# A Nanobody Against an Xcc1710-like Domain

The surface that this nanobody covers on its target, an Xcc1710-like domain-containing protein, spans two helical segments and the strands and loops beside them. It offers leucine, valine and phenylalanine side chains, interspersed with charged groups. All structures and binding effects described here are computational predictions, with no experimental measurements behind them.

Target sequence: MKETYNSLIESVGSGKIQYQGKWYEESLIIGIDKIIYPWKHPGVADLEVSDFESAFEGNTEVILLGTGRKQVFPDTHLVTKILKRGVGIEVMDSKSACRTFNLLVSEYRRPLAMLMLE

Starting nanobody sequence: QVQLVESGGGLVQPGGSLRLSCAASGRIFRFFSTNWVRQPPGKGLEWVSGISGILGTTTYADSVEGRFTIIRDNDKKMVYLQMTSLKTEDTAVYYCAKGAVGGGKVALVYEGQGTQVTVSS

The two are predicted to dock like this:
């Protein structure tokens, strides 16, 4: 039933995560009511606004961009364009993005976790 | 509809202290970083400090590190800049700005009208 979509990321391991009982071993996007798997993306330096369209199609309040083992901040012009669409963006390593996703879901917010696994 | 209000500026002697306040309204600012930037007389904008919207990670420009503290009060939806050991070089109009910060980079999208800080004998 779609009345309850407050699922949490259950496990984070070496290059994989467990969500809703399933293991994901490639980069993915997890929202309150959507999963995009696999998520094909360029490197962080080559991200474009079009890579974030899933965040703009719903009621996403904040993008959690998990950039892998360490935080890699995208081009500032890209970040500005995303912010001007009225959606927040926080950039962090992917483990931190998973923990932050769970925190925000538990607070009944609408995060979109865009997770690069590597 | 986006409203950022800075306050707390004034005249202070070198070595003194001052606390600037930033209030923002509107649902979209919950997840934006809050940043202080300043414009000294006759000069361009200089980033001073920032605090991220979710994690509360603080960062500071080298020129103010150890003297200024950025503080967030989530209950009051306020961000402050506590300034101590003020120098004449800190004289500027101080602006509160919303955006994102990370990796030594700053992306700012909204700014208030500013509050004047003057450090003079």
């Amino acid at each position: 039933m779609k009345e309850t979509y407050n699922s949490l990321i259950e496990s984070v391991g070496s290059g994989k995560i467990q969500y809703q009982g399933k293991w994901y071993e490639e980069s993915l996007i997890i929202g309150i009511d959507k999963i995009i798997y696999p998520w094909k993306h360029p490197g962080v330096a080559d991200l474009e606004v079009s890579d974030f369209e899933s965040a703009f199609e719903g009621n996403t309040e904040v993008i959690l961009l998990g950039t892998g083992r360490k935080q890699v901040f995208p081009d500032t012009h890209l970040v500005t364009k995303i912010l001007k669409r009225g959606v927040g963006i926080e950039v962090m390593d992917s483990k931190s993005a998973c923990r932050t996703f769970n925190l925000l879901v538990s607070e009944y917010r609408r995060p979109l976790a865009m997770l690069m696994l590597e | 509809q986006v409203q950022l209000v800075e306050s707390g500026g004034g005249l202070v002697q070198p070595g003194g202290s001052l606390r600037l306040s930033c209030a923002a309204s509107g649902r979209i600012f919950r997840f934006f970083s809050t940043n202080w930037v300043r414009q000294p007389p006759g000069k361009g904008l200089e980033w001073v400090s920032g605090i991220s919207g979710i994690l509360g990670t603080t960062t500071y420009a080298d020129s103010v590190e150890g003297r200024f503290t950025i503080i967030r009060d989530n209950d009051k939806k306020m961000v402050y800049l506590q300034m101590t050991s003020l120098k004449t070089e800190d004289t500027a109009v101080y602006y509160c700005a919303k955006g994102a910060v990370g990796g030594g980079k700053v992306a700012l999208v909204y700014e208030g009208q500013g509050t004047q800080v003057t450090v003079s004998s």

Residues are numbered sequentially along each chain, without an antibody numbering scheme. In the starting design, the binder's first loop rests Phe31 against target Glu61, Val62, Leu104 and Arg109, and Phe32 against target Leu83, Val87 and Gly88. In its second loop, Gly53 and Ile54 make backbone hydrogen bonds to target Glu90. Its third loop runs along the target helix that carries Thr76, Val79, Thr80, Leu83 and Lys84.

Each mutant is built from the running best, initially this starting design, and compared with it. All substitutions are in the binder.

## The first and third loops

The first mutant has tyrosine in place of Gly99, glutamine in place of Gly102 and histidine in place of Val109. Its predicted recognition of the target is far poorer. The binder adopts a different pose, with Tyr99 against target Gly86 and neither Gln102 nor His109 holding a steady contact. The valine's packing on the target helix is gone, although the loss in binding cannot be assigned to any one substitution.

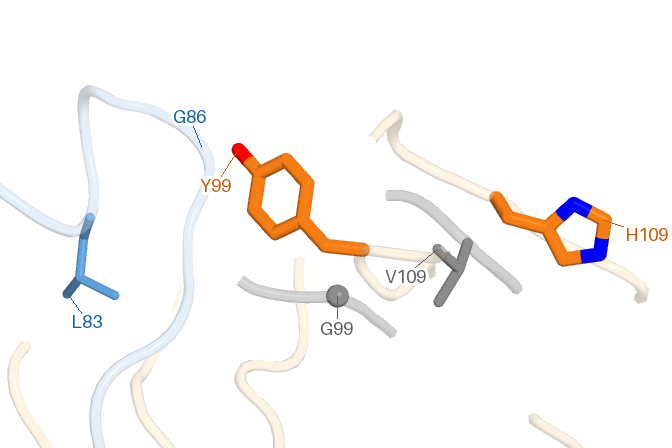
Tyr99 and His109 (new side chains orange, old gray) are shown with target Leu83 and Gly86 (blue), the old binder overlaid on the new pose. Here and below, any dashes link polar atoms that lie close in one sampled model; the text follows the consensus of the predictions, so the two can differ.

Tyrosine in place of Phe31 weakens the interface, according to the model. The tyrosine hydrogen-bonds to target Glu61 and Arg109 but no longer packs against target Leu104. Binder Ile54 also loses its backbone hydrogen bond to target Glu90, while Ile28, Ser33 and Ala100 gain contacts. One inference is that the added hydroxyl finds polar partners at the expense of a better nonpolar fit.

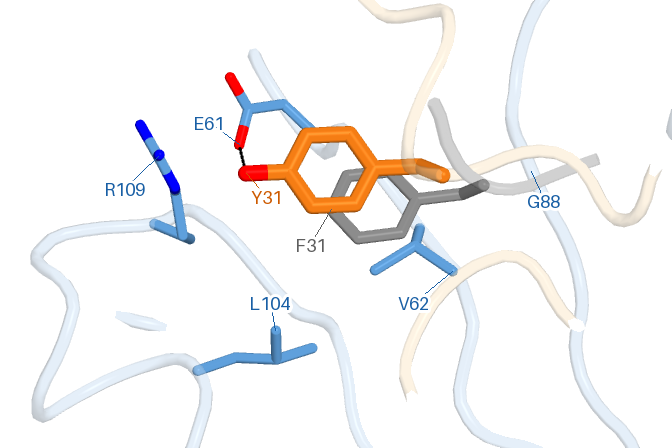
Tyrosine in place of Phe31 is shown with target Glu61, Val62, Leu104 and Arg109.

With glutamine in place of Lys105, the modelled binder plausibly binds worse. Glutamine lies against target Phe73 and Thr76, as lysine does, but carries no charge. Elsewhere, binder Ile28 reaches target Glu61 and binder Ile54 leaves target Val62. The local contacts do not explain the result, and the starting design remains the running best.

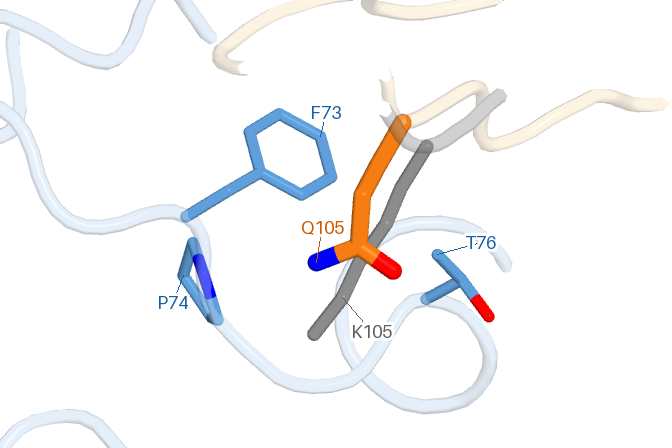
Glutamine in place of Lys105 is shown with target Phe73, Pro74 and Thr76.

Alanine in place of Val109 is expected to improve binding. Valine touches target Thr80, Leu83 and Lys84, whereas alanine keeps only Leu83. Its neighbours, however, gain hydrogen bonds: the backbone of binder Leu108 to target Thr80, and binder Tyr110 to the backbone of target Leu83. Removing the branched side chain probably lets this stretch settle against the helix. The mutant becomes the running best.

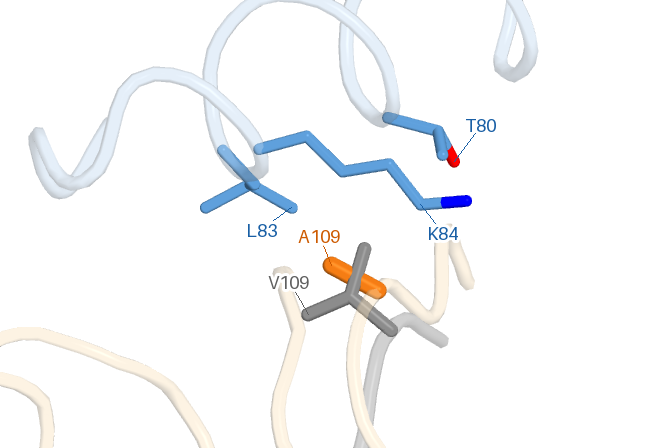
Alanine in place of Val109 is shown with target Thr80, Leu83 and Lys84.

## Target Glu90 and its surroundings

Applied to the running best, tryptophan in place of Phe31, glutamine in place of Phe32 and tyrosine in place of Gly53 are predicted to disfavor binding strongly. Of its predecessor's target partners, Trp31 retains only Glu61. Gln32 hydrogen-bonds to the target backbone at Leu83 and Val87 but gives up packing at Gly86 and Gly88. Tyr53 reaches target Val62 and Arg109, and binder Ile54 loses its backbone bond to target Glu90. Together, the new contacts seem a poor exchange for those of the phenyl rings.

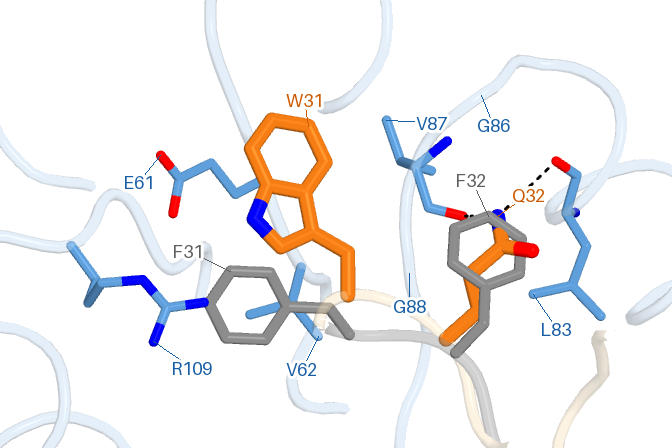
Binder Trp31 and Gln32 replace the phenylalanines beside target Glu61, Val62, Leu83, Val87 and Arg109.

Relative to the running best, the mutant with alanine in place of Gly53 probably binds far worse, by computation. Alanine packs against target Glu90, but the backbone hydrogen bonds to that residue from binder positions 53 and 54 disappear. Binder Ala109 and Tyr110 also lose hold of target Leu83, despite new packing elsewhere on target Glu61 and Phe73. In this sequence context, a single methyl group appears to shift how the binder sits.

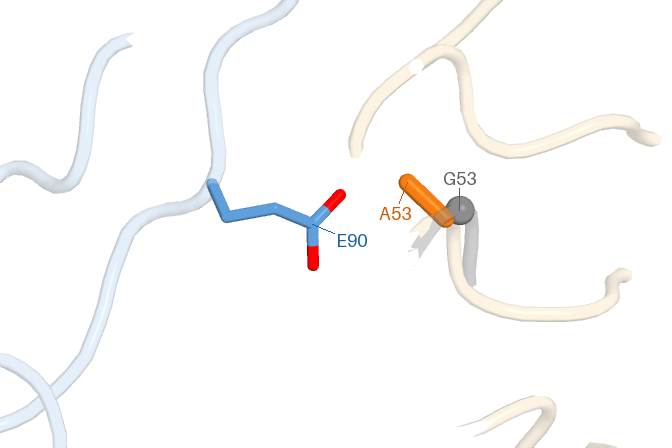
Alanine in place of Gly53 is shown with target Glu90.

In the mutant with alanine in place of Gly53, isoleucine in place of Val101 and glutamine in place of Lys105, predicted recognition of the target is better. Ala53 only grazes target Glu90, without glycine's hydrogen bond. Ile101, like valine, just brushes target Phe73, and Gln105 keeps target Phe73 while losing Thr76.

These contacts do not account for the gain. Ala53 and Gln105 are each unfavorable as single substitutions, and Ile101 is not tested alone, so the credit belongs to the combination. All three join Ala109 in the new running best.

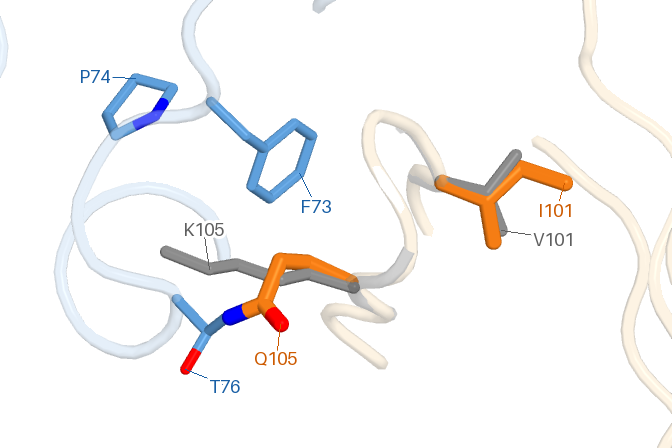
Glutamine in place of Lys105 and isoleucine in place of Val101 are shown with target Phe73, Pro74 and Thr76.

## The nonpolar patches and their borders

On this background, the model indicates that tyrosine in place of Phe31 greatly weakens the interface. Phenylalanine sits among target Glu61, Val62, Leu104 and Arg109, but the mutant cannot be placed reliably, so its contacts are unknown. The direction agrees with the earlier tyrosine mutant.

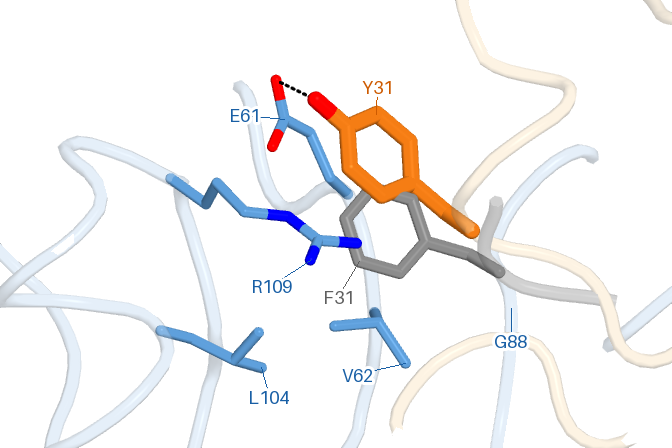
Tyrosine in place of Phe31 appears with target Glu61, Val62, Gly88, Leu104 and Arg109.

With arginine in place of Phe31, leucine in place of Phe32 and methionine in place of Gly99, the binder plausibly binds far worse in the model. No dependable pose emerges. Losing the rings that cover target Val62, Leu104 and Leu83 is a possible cause, as is adding a long side chain where glycine only skims target Leu83.

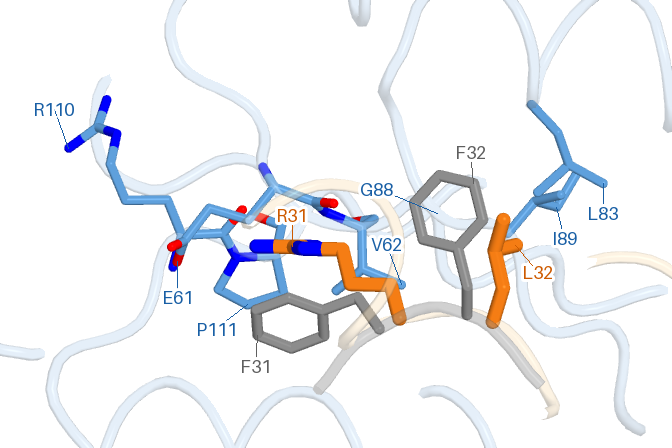
The Arg31 and Leu32 substitutions are overlaid on the earlier pose, with target Glu61, Val62, Leu83 and Gly88.

Threonine in place of Ser52 is expected to leave binding about as it is. Either residue makes only marginal contact with target Glu90, so the extra methyl group presumably has little to fill or disturb. A new backbone hydrogen bond from binder Gly103 to target Gln71 brings no clear advantage, and Ser52 stays.

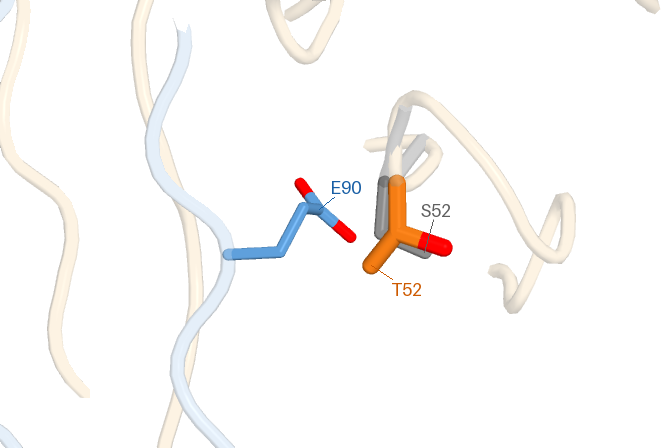
Threonine in place of Ser52 is shown with target Glu90.

Applied to the running best, phenylalanine in place of Ala100 strongly disfavors predicted binding. The alanine packs against target Leu83, while the mutant has no trustworthy pose. Although both side chains are nonpolar, a space that suits a methyl group may be too small for an aromatic ring.

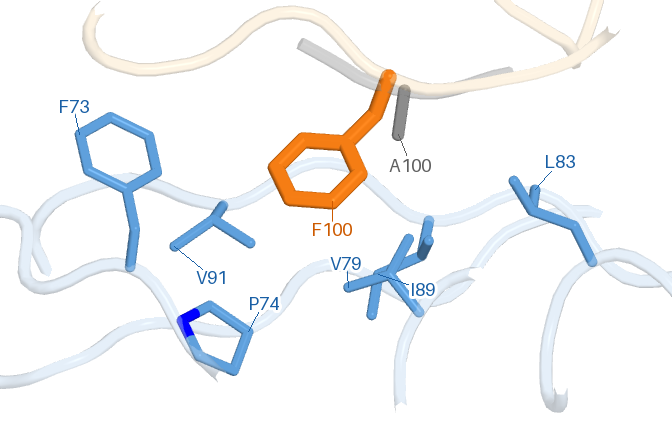
Phenylalanine in place of Ala100 is shown with target Phe73, Val79, Leu83, Ile89 and Val91.

Tyrosine in place of Phe31, leucine in place of Phe32 and alanine in place of Gly102 probably give far worse binding than the running best, according to the model. The mutant's position on the target is uncertain. It alters both rings that span the target from Val62 to Leu83, along with a glycine near target Phe73, and these effects cannot be separated.

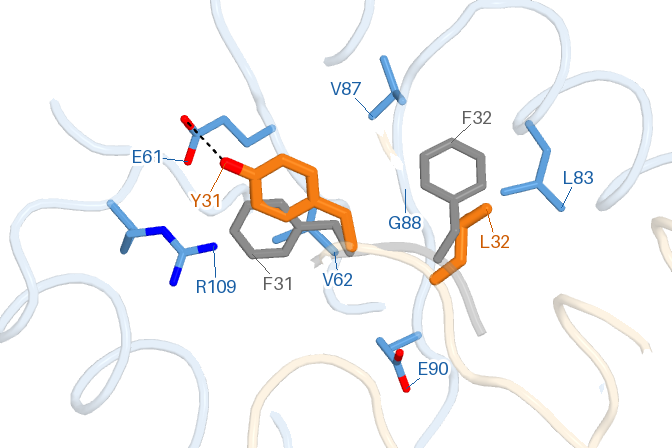
The Tyr31 and Leu32 substitutions are shown with target Glu61, Val62, Leu83, Val87 and Arg109.

## The third loop beside target Phe73 and Thr80

With tyrosine in place of Phe31, valine in place of Ile101 and alanine in place of Gly102, computed recognition of the target is far poorer. Tyr31 again trades target Leu104 for hydrogen bonds to target Glu61 and Arg109. Val101 remains peripheral, while Ala102 packs against target Gln71, Phe73 and Val91. A salt bridge that the running best makes between binder Arg30 and target Glu107 is lost. This mutant alone does not show which change matters most.

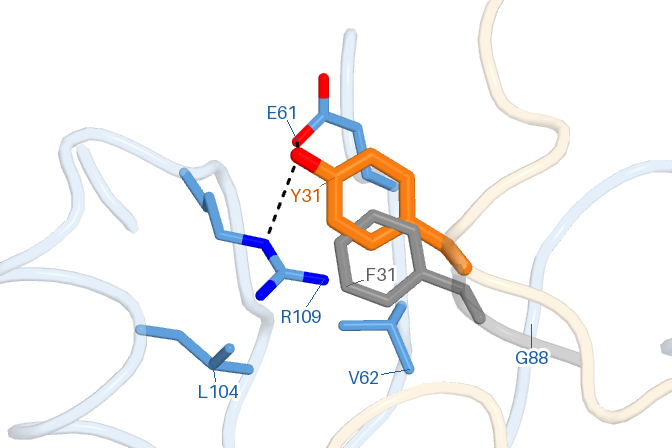
The Tyr31 substitution is shown with target Glu61, Val62, Leu104 and Arg109.

The model finds that alanine in place of Gly102, by itself, greatly weakens the interface. Glycine hardly meets target Gln71 and Phe73, whereas alanine lies against both and against target Val91. Binder Ala107 and Ala109 gain packing too, so lost contact is not the explanation. Glycine allows backbone conformations that are costly for other residues, and the loop may depend on one here.

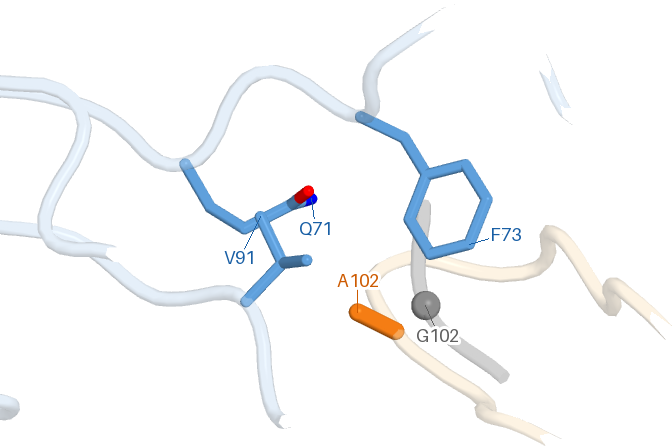
Alanine in place of Gly102 is shown with target Gln71, Phe73 and Val91.

With isoleucine in place of Leu108, the modelled binder plausibly binds far worse. The backbone hydrogen bond to target Thr80 survives, and binder Ile28 and Ala107 gain contact with target Glu61 and Phe73, respectively. The contacts leave the result unexplained, though branching closer to the backbone might constrain the loop.

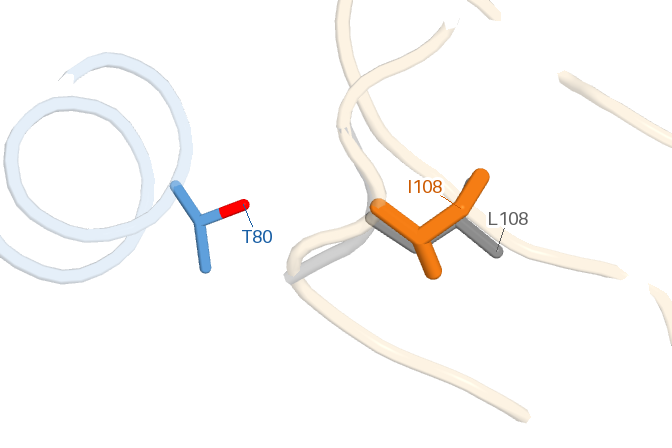
Isoleucine in place of Leu108 is shown with target Thr80.

## The second loop against target Thr100 and Leu104

Histidine in place of Arg27, histidine in place of Ile54 and leucine in place of Gly102 are expected to weaken binding greatly. The complex cannot be modelled with confidence. In the running best, Arg27 only brushes target Glu61, but Ile54 rests on target Glu90, Thr100 and Leu104. A polar ring may suit that patch poorly, and the loss of Gly102 could also contribute.

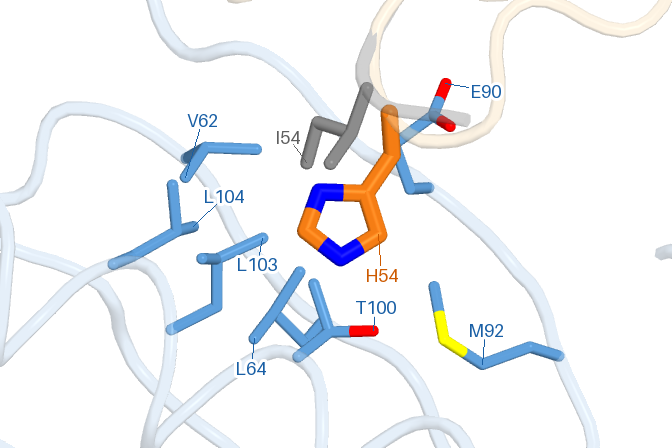
Histidine in place of Ile54 is overlaid on the earlier pose, with target Val62, Leu64, Glu90, Thr100 and Leu104.

Applied to the running best, tyrosine in place of Phe31, threonine in place of Phe32 and valine in place of Ile54 strongly disfavor computed binding. Val54 keeps isoleucine's partners, but Tyr31 loses target Leu104 and Arg109, and Thr32 scarcely reaches target Leu83. Binder Arg30 packs against target Arg109 and loses its salt bridge to target Glu107. Reduced coverage by the first loop is a reasonable, though unisolated, explanation.

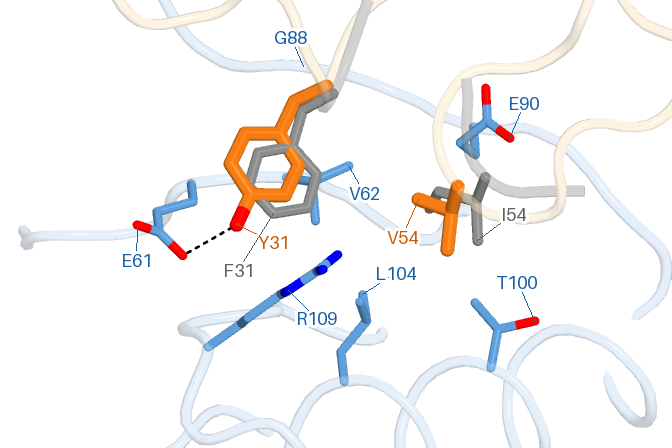
The Tyr31 and Val54 substitutions are shown with target Glu61, Val62, Glu90, Thr100, Leu104 and Arg109.

Relative to the running best, a mutant with asparagine in place of Ile54, leucine in place of Ala100 and proline in place of Val106 is predicted to be, most likely, a far weaker binder. It yields no reliable pose. Asparagine brings an amide where isoleucine meets target Leu104, leucine adds bulk where alanine meets target Leu83, and proline restricts the backbone near target Thr76. Any of these could contribute.

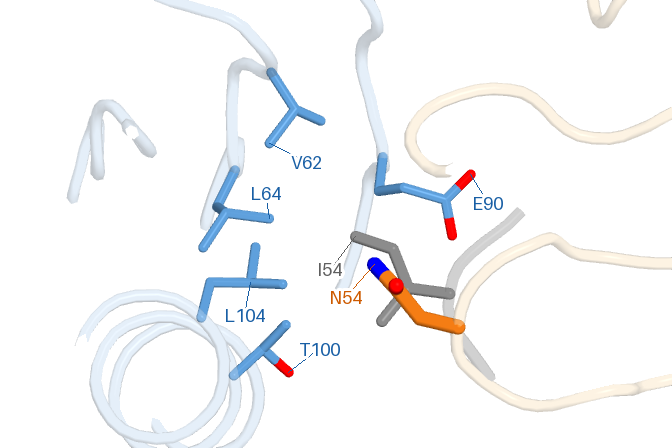
Asparagine in place of Ile54 is overlaid on the earlier pose, with target Val62, Leu64, Glu90, Thr100 and Leu104.

## The whole interface

The best design overall has alanine in place of Gly53, isoleucine in place of Val101, glutamine in place of Lys105 and alanine in place of Val109. It is predicted to bind far better than the starting design, and its interface is modelled with confidence.

Final nanobody sequence: QVQLVESGGGLVQPGGSLRLSCAASGRIFRFFSTNWVRQPPGKGLEWVSGISAILGTTTYADSVEGRFTIIRDNDKKMVYLQMTSLKTEDTAVYYCAKGAIGGGQVALAYEGQGTQVTVSS

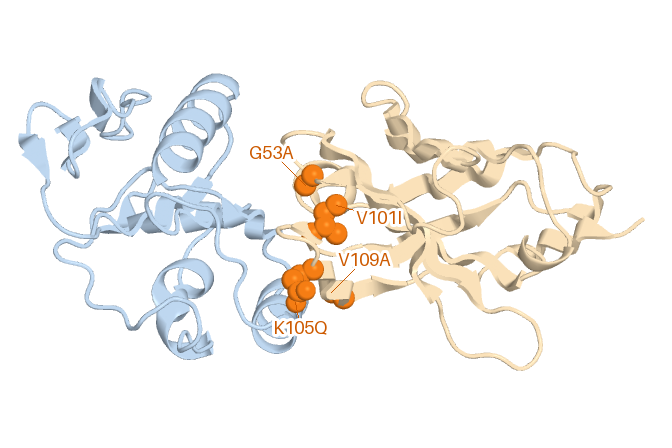
The final complex shows the target in pale blue and the binder in pale orange, with side chains that differ from the start as orange spheres.

The predictions favor a binder that covers this target's nonpolar patches with nonpolar side chains: Phe31 over target Val62 and Leu104, Phe32 over target Leu83 and the adjoining loop, and Ile54 against target Thr100 and Leu104. The evidence is most direct for Phe31, since the other two are changed only in combinations. At the edge, binder Arg30 pairs with target Glu107.

Along the third loop, the predictions favor small residues at particular positions. Ala100 and Ala109 rest on target Leu83, the latter flanked by hydrogen bonds from binder Leu108 and Tyr110, and glycine is preferred at position 102. Ala53, Ile101 and Gln105 are supported only as a set. The changes to avoid, on these predictions, are tyrosine at binder position 31, bulk at 100, a side chain at 102 and isoleucine at 108, even where they add hydrogen bonds or packing.